Refining a Minibinder Against a Dabb Family Protein

The target is a Dabb family protein from a Bacteroidota bacterium.

Target sequence: MVKHVVCWQLKPDFSPVEKQEKLQLMSKALLDLKGKIPVIRAIEVGINDSAIDPNNFDICLIVTFDSAEDLQLYQQHPEHLLVKDLVKALAYSRACVDYNF

Starting binder sequence: RSLRELREERFLAAMRFLLSFLGAAAALRVFERLIRRSGLSPRTARRLRRRARRLARENPGSGFASESVIASIFVDNFVRSDREFAREV

Predicted starting complex, target first:
Amino acid sequence: MVKHVVCWQLKPDFSPVEKQEKLQLMSKALLDLKGKIPVIRAIEVGINDSAIDPNNFDICLIVTFDSAEDLQLYQQHPEHLLVKDLVKALAYSRACVDYNF
Amino acid sequence: RSLRELREERFLAAMRFLLSFLGAAAALRVFERLIRRSGLSPRTARRLRRRARRLARENPGSGFASESVIASIFVDNFVRSDREFAREV
Repeated sequence: MVKHVVCWQLKPDFSPVEKQEKLQLMSKALLDLKGKIPVIRAIEVGINDSAIDPNNFDICLIVTFDSAEDLQLYQQHPEHLLVKDLVKALAYSRACVDYNF
Repeated sequence: RSLRELREERFLAAMRFLLSFLGAAAALRVFERLIRRSGLSPRTARRLRRRARRLARENPGSGFASESVIASIFVDNFVRSDREFAREV
């Protein structure tokens, strides 16, 4: 099985209120992929708690697939490409780890 | 599968995406902005408008976000992405 783990930082030009709103939009868009892309076995989104550490990345995605081939199908899926467009409007930094387990 | 069909499926996926955030009327208004800015033939634009209205009738949408917030984030990026798709093919 494969875990796809992605963390983003949102663009710094958002006020704290705007940033929280944008994080909720992004979280909804990512979580909604579960019902739209059949190869997603499990999906989780976490928003950084600034009370713990405000210097961390802002939001994390964890997706489980049966194989690297299924991860590739996910990445090319039209519904994912639309969420990628939303993410491009909101984030400017991305880190990703893919691993077998 | 034709390049035209793939492009049209991208527009319909965008309509479904809009319905996940907006009510049906607001989603149709934002979708119309995508159509008008994308340089589609009149025939293709009519077909997409018809299919989008069908999706809106089948799905009342959501009040998760305001029309202006979604439009400000999504419209320019989708139009740019569509223009790049059309040019590369």

All structures and effects on binding described here are computed rather than measured.

The first mutant, Asn77 to Gly with Phe78 to Ile, is predicted to bind about as well as the starting design. In binder helix 4, Phe78 rests against target Leu82, whereas Ile only grazes Leu82 and Asp85. Gly gives up the faint contact of Asn77 with target Asp85 and Ala89. The contacts do not explain why this thinner packing is tolerated. The starting design remains the running best.

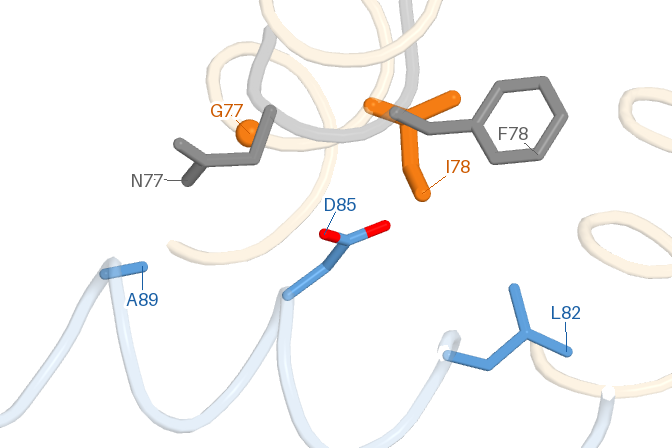
Phe78 to Ile and Asn77 to Gly, with old side chains gray, new ones orange, and target Leu82, Asp85 and Ala89 blue. In every panel, a dashed line is a polar contact in that particular model; only those that persist from model to model count as bonds in the text.

Val69 to Met probably leaves predicted affinity unchanged. In helix 4, the longer Met settles against target Glu21, which Val only brushes. Binder Ile70 and Asn77 also gain packing, but Ile73 loses target Lys22, so the changes may cancel. The edit is not kept.

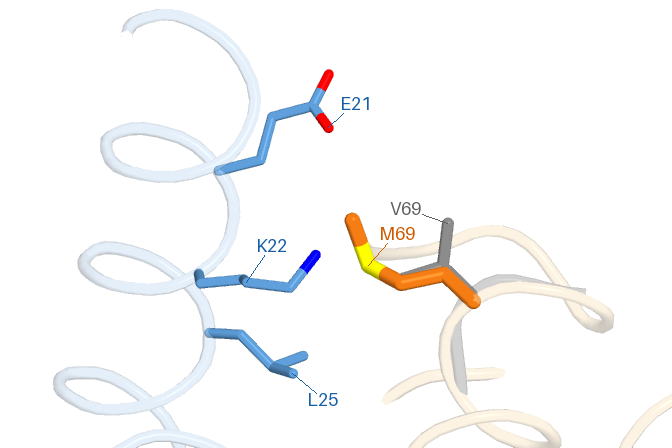
Val69 to Met, beside target Glu21, Lys22 and Leu25.

Against this target, the Phe17 to His mutant is modelled as a worse binder than the running best. Phe17, in helix 1, lies against target Leu82 and Leu86. The mutant cannot be placed reliably, but a polar imidazole plausibly suits these leucines less well than a hydrophobic side chain does. Phe17 stays.

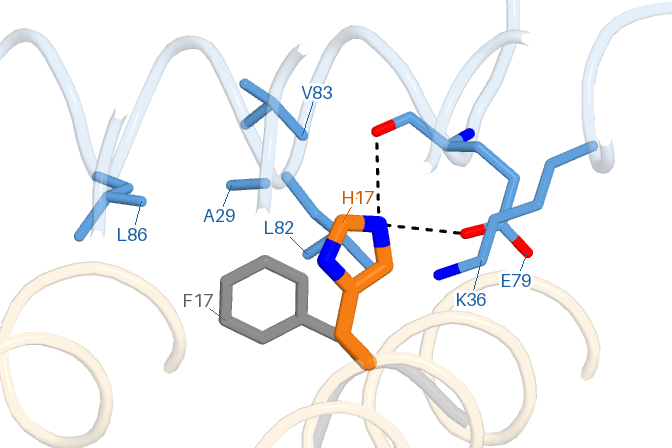
Phe17 to His, with target residues including Leu82, Val83 and Leu86.

Introduced into this binder, Phe64 to Leu is a predicted setback for binding. The ring of this loop residue covers target Gln24, Leu25 and Lys28. Leu is also hydrophobic but may be too small to span that surface, although its contacts are uncertain. The edit is dropped.

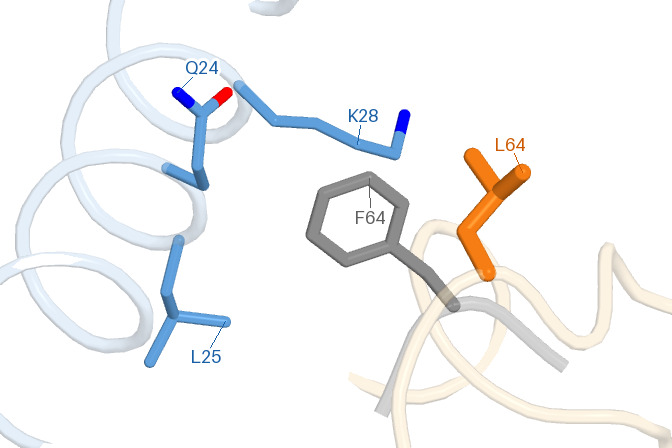
Phe64 to Leu, beside target Gln24, Leu25 and Lys28.

The binder is next changed by Ala13 to Ser, Ala14 to Phe and Phe21 to Ile, and computed binding is impaired. All lie in helix 1, where both alanines skim target Leu82 and Phe21 nestles against target Leu25, Lys28 and Ala29. Losing the ring may matter, but no dependable structure emerges and no single edit can be blamed. None is kept.

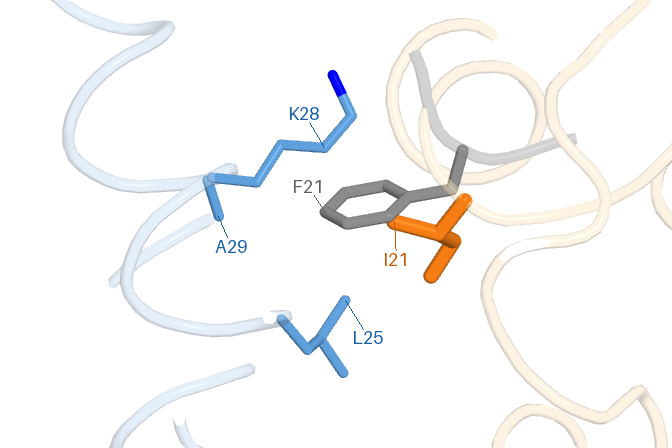
Phe21 to Ile, beside target Leu25, Lys28 and Ala29.

According to the prediction, Phe21 to Tyr with Phe64 to Tyr makes the binder worse at holding the target. Both original rings press on target Leu25 and Lys28. Added hydroxyls could crowd this patch or be costly to bury, though the mutant's placement is too uncertain to tell. Both phenylalanines remain.

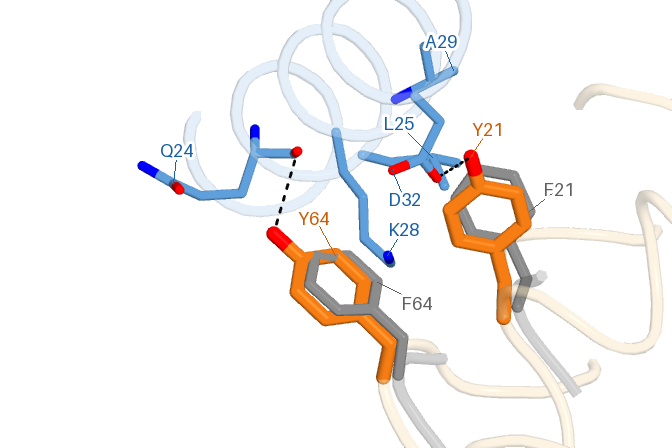
Phe21 to Tyr and Phe64 to Tyr, near target Gln24, Leu25, Lys28, Ala29 and Asp32.

The mutant combining Ser20 to Gly and Asn77 to Met behaves as an improved binder in the prediction. In helix 1, Gly20 preserves a backbone hydrogen bond to target Lys28, which needs no side chain. Met77 lies along target Asp85 and Leu86, where Asn made little contact. Binder Ser81 gains a hydrogen bond to Asp85, while binder Ile73 leaves Leu86. The longer, nonpolar Met is a plausible contributor, though neither edit is tested alone. This becomes the running best.

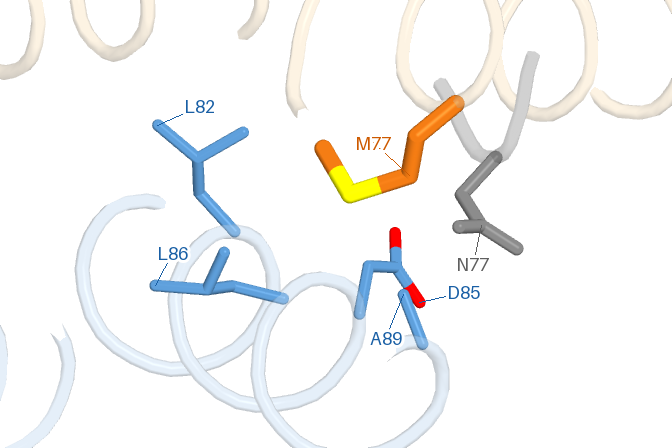
Asn77 to Met, beside target Leu82, Asp85, Leu86 and Ala89.

Arg16 to Trp, Phe21 to Trp and Phe64 to Leu together signal a large loss of predicted affinity. They remove the salt bridge from Arg16 in helix 1 to target Glu79 and alter both rings at target Leu25 and Lys28. The new contacts are unresolved, but Leu64 was already unfavorable alone, and the other edits may compound it. All are discarded.

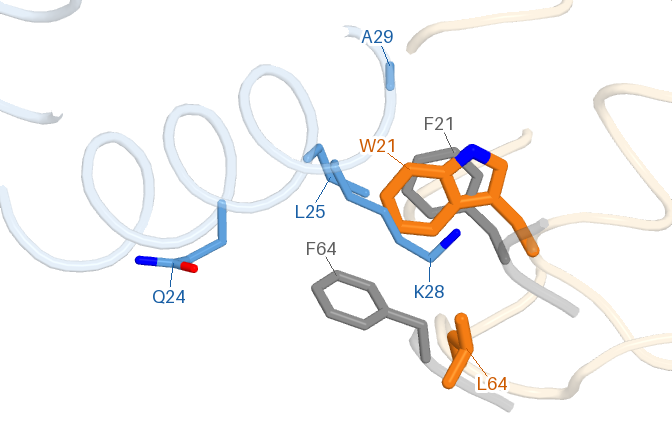
Phe21 to Trp and Phe64 to Leu, near target Gln24, Leu25, Lys28 and Ala29.

The mutant with Phe17 to Val and Phe21 to Trp is expected to bind the target less well than the running best. The short Val keeps target Leu82 but no longer reaches Leu86. Trp21 does reach Leu86 and donates a hydrogen bond to the backbone of target Leu25, but loses target Ala29. Either reduced reach at 17 or extra bulk at 21 could be responsible, and neither edit is kept.

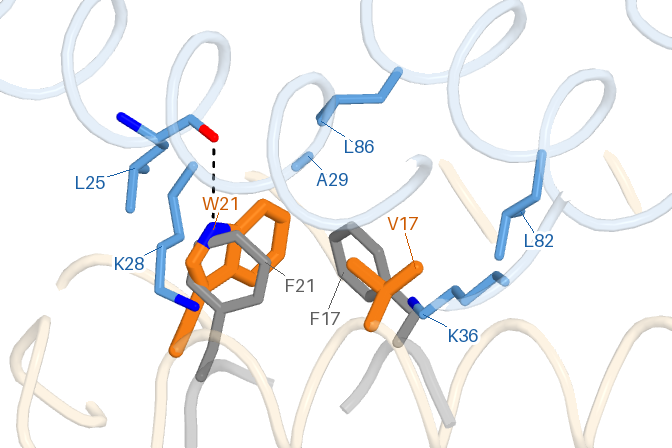
Phe21 to Trp and Phe17 to Val, with target residues including Leu25, Lys28, Leu82 and Leu86.

Introduced alone, Phe21 to Tyr sets modelled binding back. Tyr still meets target Leu25 and Lys28 and hydrogen bonds to the target backbone at Leu25 and Ala29. However, its packing against Ala29 goes, as does that of binder Phe78 against target Leu82. The new bonds may not repay the cost of taking a hydroxyl out of water. Phe21 stays.

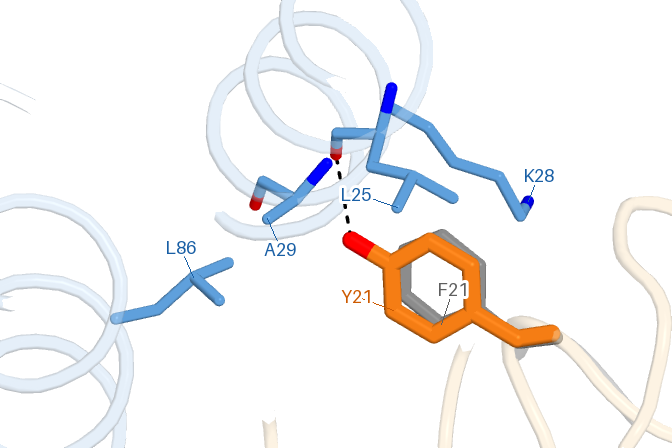
Phe21 to Tyr, beside target Leu25, Lys28, Ala29 and Leu86.

The binder is then changed by Ala13 to Gln, Arg16 to Met and Phe74 to Tyr. What follows is a severe predicted impairment. Neutral Met cannot reproduce the salt bridge to target Glu79, Gln adds bulk nearby, and Tyr puts a hydroxyl on a helix 4 ring that rests on target Leu82. Any of these could contribute, and there is no trustworthy structure to consult. The running best stands.

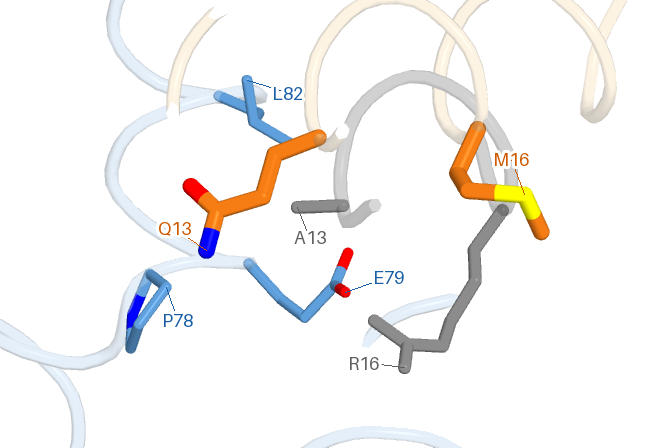
Ala13 to Gln and Arg16 to Met, near target Pro78, Glu79 and Leu82.

By the prediction, Phe21 to Ala with Val69 to Ile makes the binder far worse at holding the target. Val69 by now leans on target Glu21, and Ile adds just one carbon. Ala, by contrast, removes the whole ring facing target Leu25, Lys28 and Ala29. That could leave a gap, though the edits are not separated and the new arrangement is uncertain. Both are dropped.

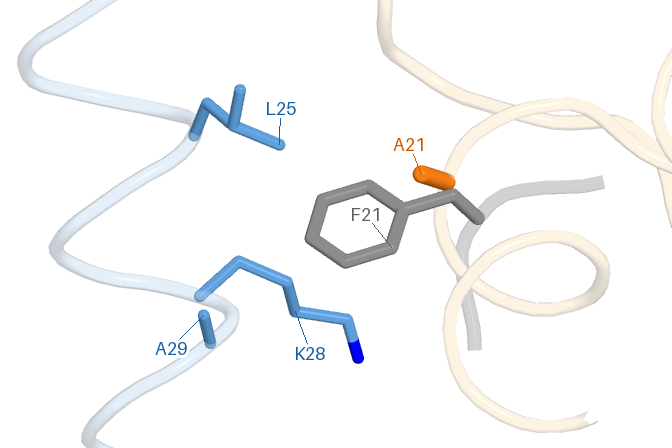
Phe21 to Ala, beside target Leu25, Lys28 and Ala29.

The mutant carrying Phe17 to Met, Ala65 to Met and Phe74 to Ile is computed to be an improved binder. Flexible Met17 retains target Leu82 and Leu86 and adds Val83. In the loop, Met65 reaches target Glu21 and Leu25, while Ile74 gives up Leu82 and only brushes Leu86. Binder Arg10 gains a salt bridge to target Asp85, binder Ile73 shifts from target Lys22 to Leu25, and binder Phe64 loses Leu25. Broader hydrophobic coverage may explain the gain, but credit belongs to the set, which is carried forward.

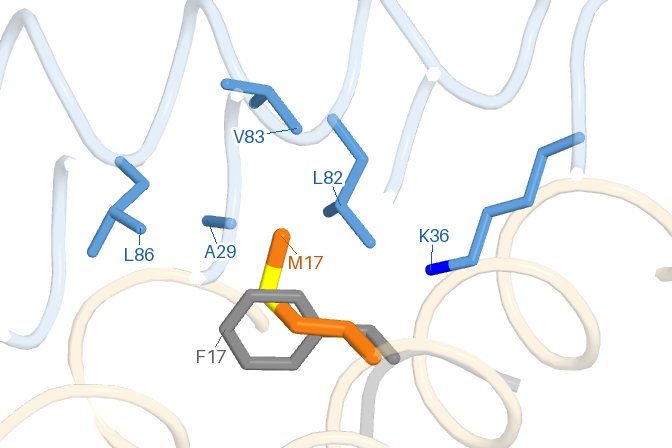
Phe17 to Met, with target residues including Leu82, Val83 and Leu86.

Ile73 to Val points to a gain in predicted affinity. Although smaller, Val keeps target Leu25 and recovers target Lys22, and binder Ile70 now also meets Leu25. The change of shape may let helix 4 seat more favorably. This mutant becomes the running best.

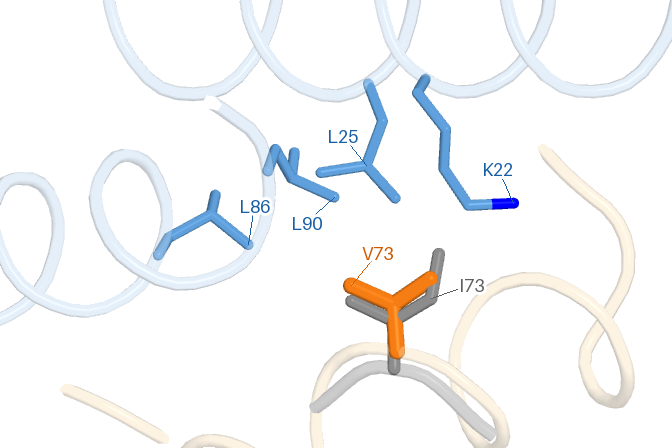
Ile73 to Val, beside target Lys22, Leu25, Leu86 and Leu90.

Toward this target, the Ala13 to Arg mutant is predicted to be a poorer binder than the running best. Ala13 now sits against target Leu82, whereas Arg extends along target Pro78 and Glu79 and forms a salt bridge with the latter. Binder Arg16 and Arg10 lose their bridges to target Glu79 and Asp85, and binder Phe78 leaves Leu82. The new arginine seems to compete for a partner already taken, and it is not kept.

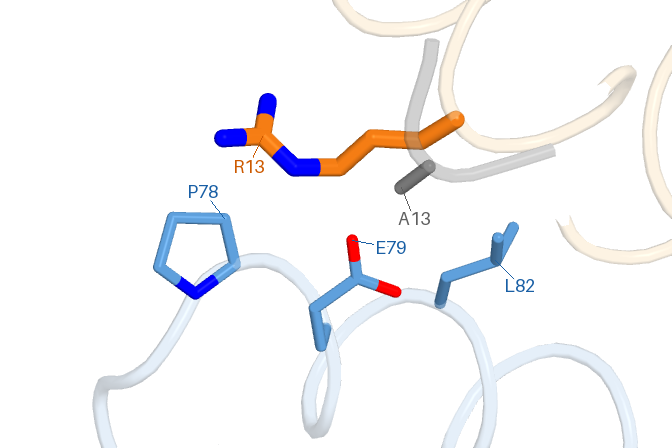
Ala13 to Arg, beside target Pro78, Glu79 and Leu82.

Introduced together, Met65 to Ala and Val73 to Met improve modelled binding. Ala65 gives up the packing on target Glu21 and Leu25, but binder Phe64 regains Leu25. Met73 keeps target Lys22 and trades Leu25 for Leu86, spanning two helical stretches of the target. This may outweigh losses elsewhere, including the salt bridge from binder Arg10, though the share of each edit is unknown. Both are kept.

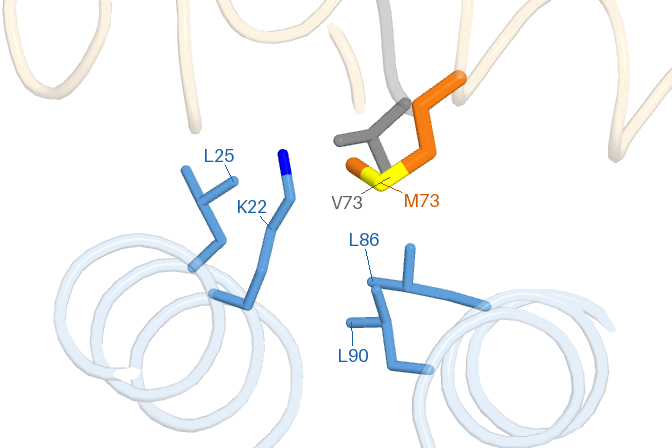
Val73 to Met, beside target Lys22, Leu25, Leu86 and Leu90.

This last mutant is the best overall, with a confidently modelled interface and far better predicted binding than the start. It carries Phe17 to Met, Ser20 to Gly, Ile73 to Met, Phe74 to Ile and Asn77 to Met.

Final binder sequence: RSLRELREERFLAAMRMLLGFLGAAAALRVFERLIRRSGLSPRTARRLRRRARRLARENPGSGFASESVIASMIVDMFVRSDREFAREV

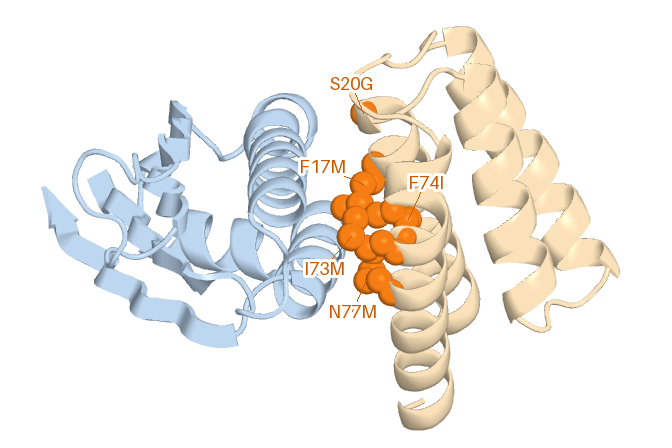
The final complex, with the target pale blue, the binder pale orange and side chains that differ from the start as orange spheres.

The predictions favor a binder that covers two hydrophobic patches on the target's helices. Around target Leu25 and Lys28, they favor Phe at binder positions 21 and 64, supported by Val69, Ile70 and a backbone hydrogen bond from Gly20. Around target Leu82, Val83 and Leu86, they favor flexible nonpolar side chains, with Met at binder positions 17, 73 and 77, although each arrived with other edits. Polar contacts complete the interface, from binder Arg16 to target Glu79 and from binder Ser81 to target Asp85.

In the binder, the predictions disfavor His at 17, Tyr at 21, Leu at 64 and Arg in place of the small Ala13. Every mutant that replaces Arg16, Phe21 or Phe64 fares worse, though often alongside other edits. A new hydrogen bond or salt bridge is best avoided where it displaces packing or charge pairs already in place.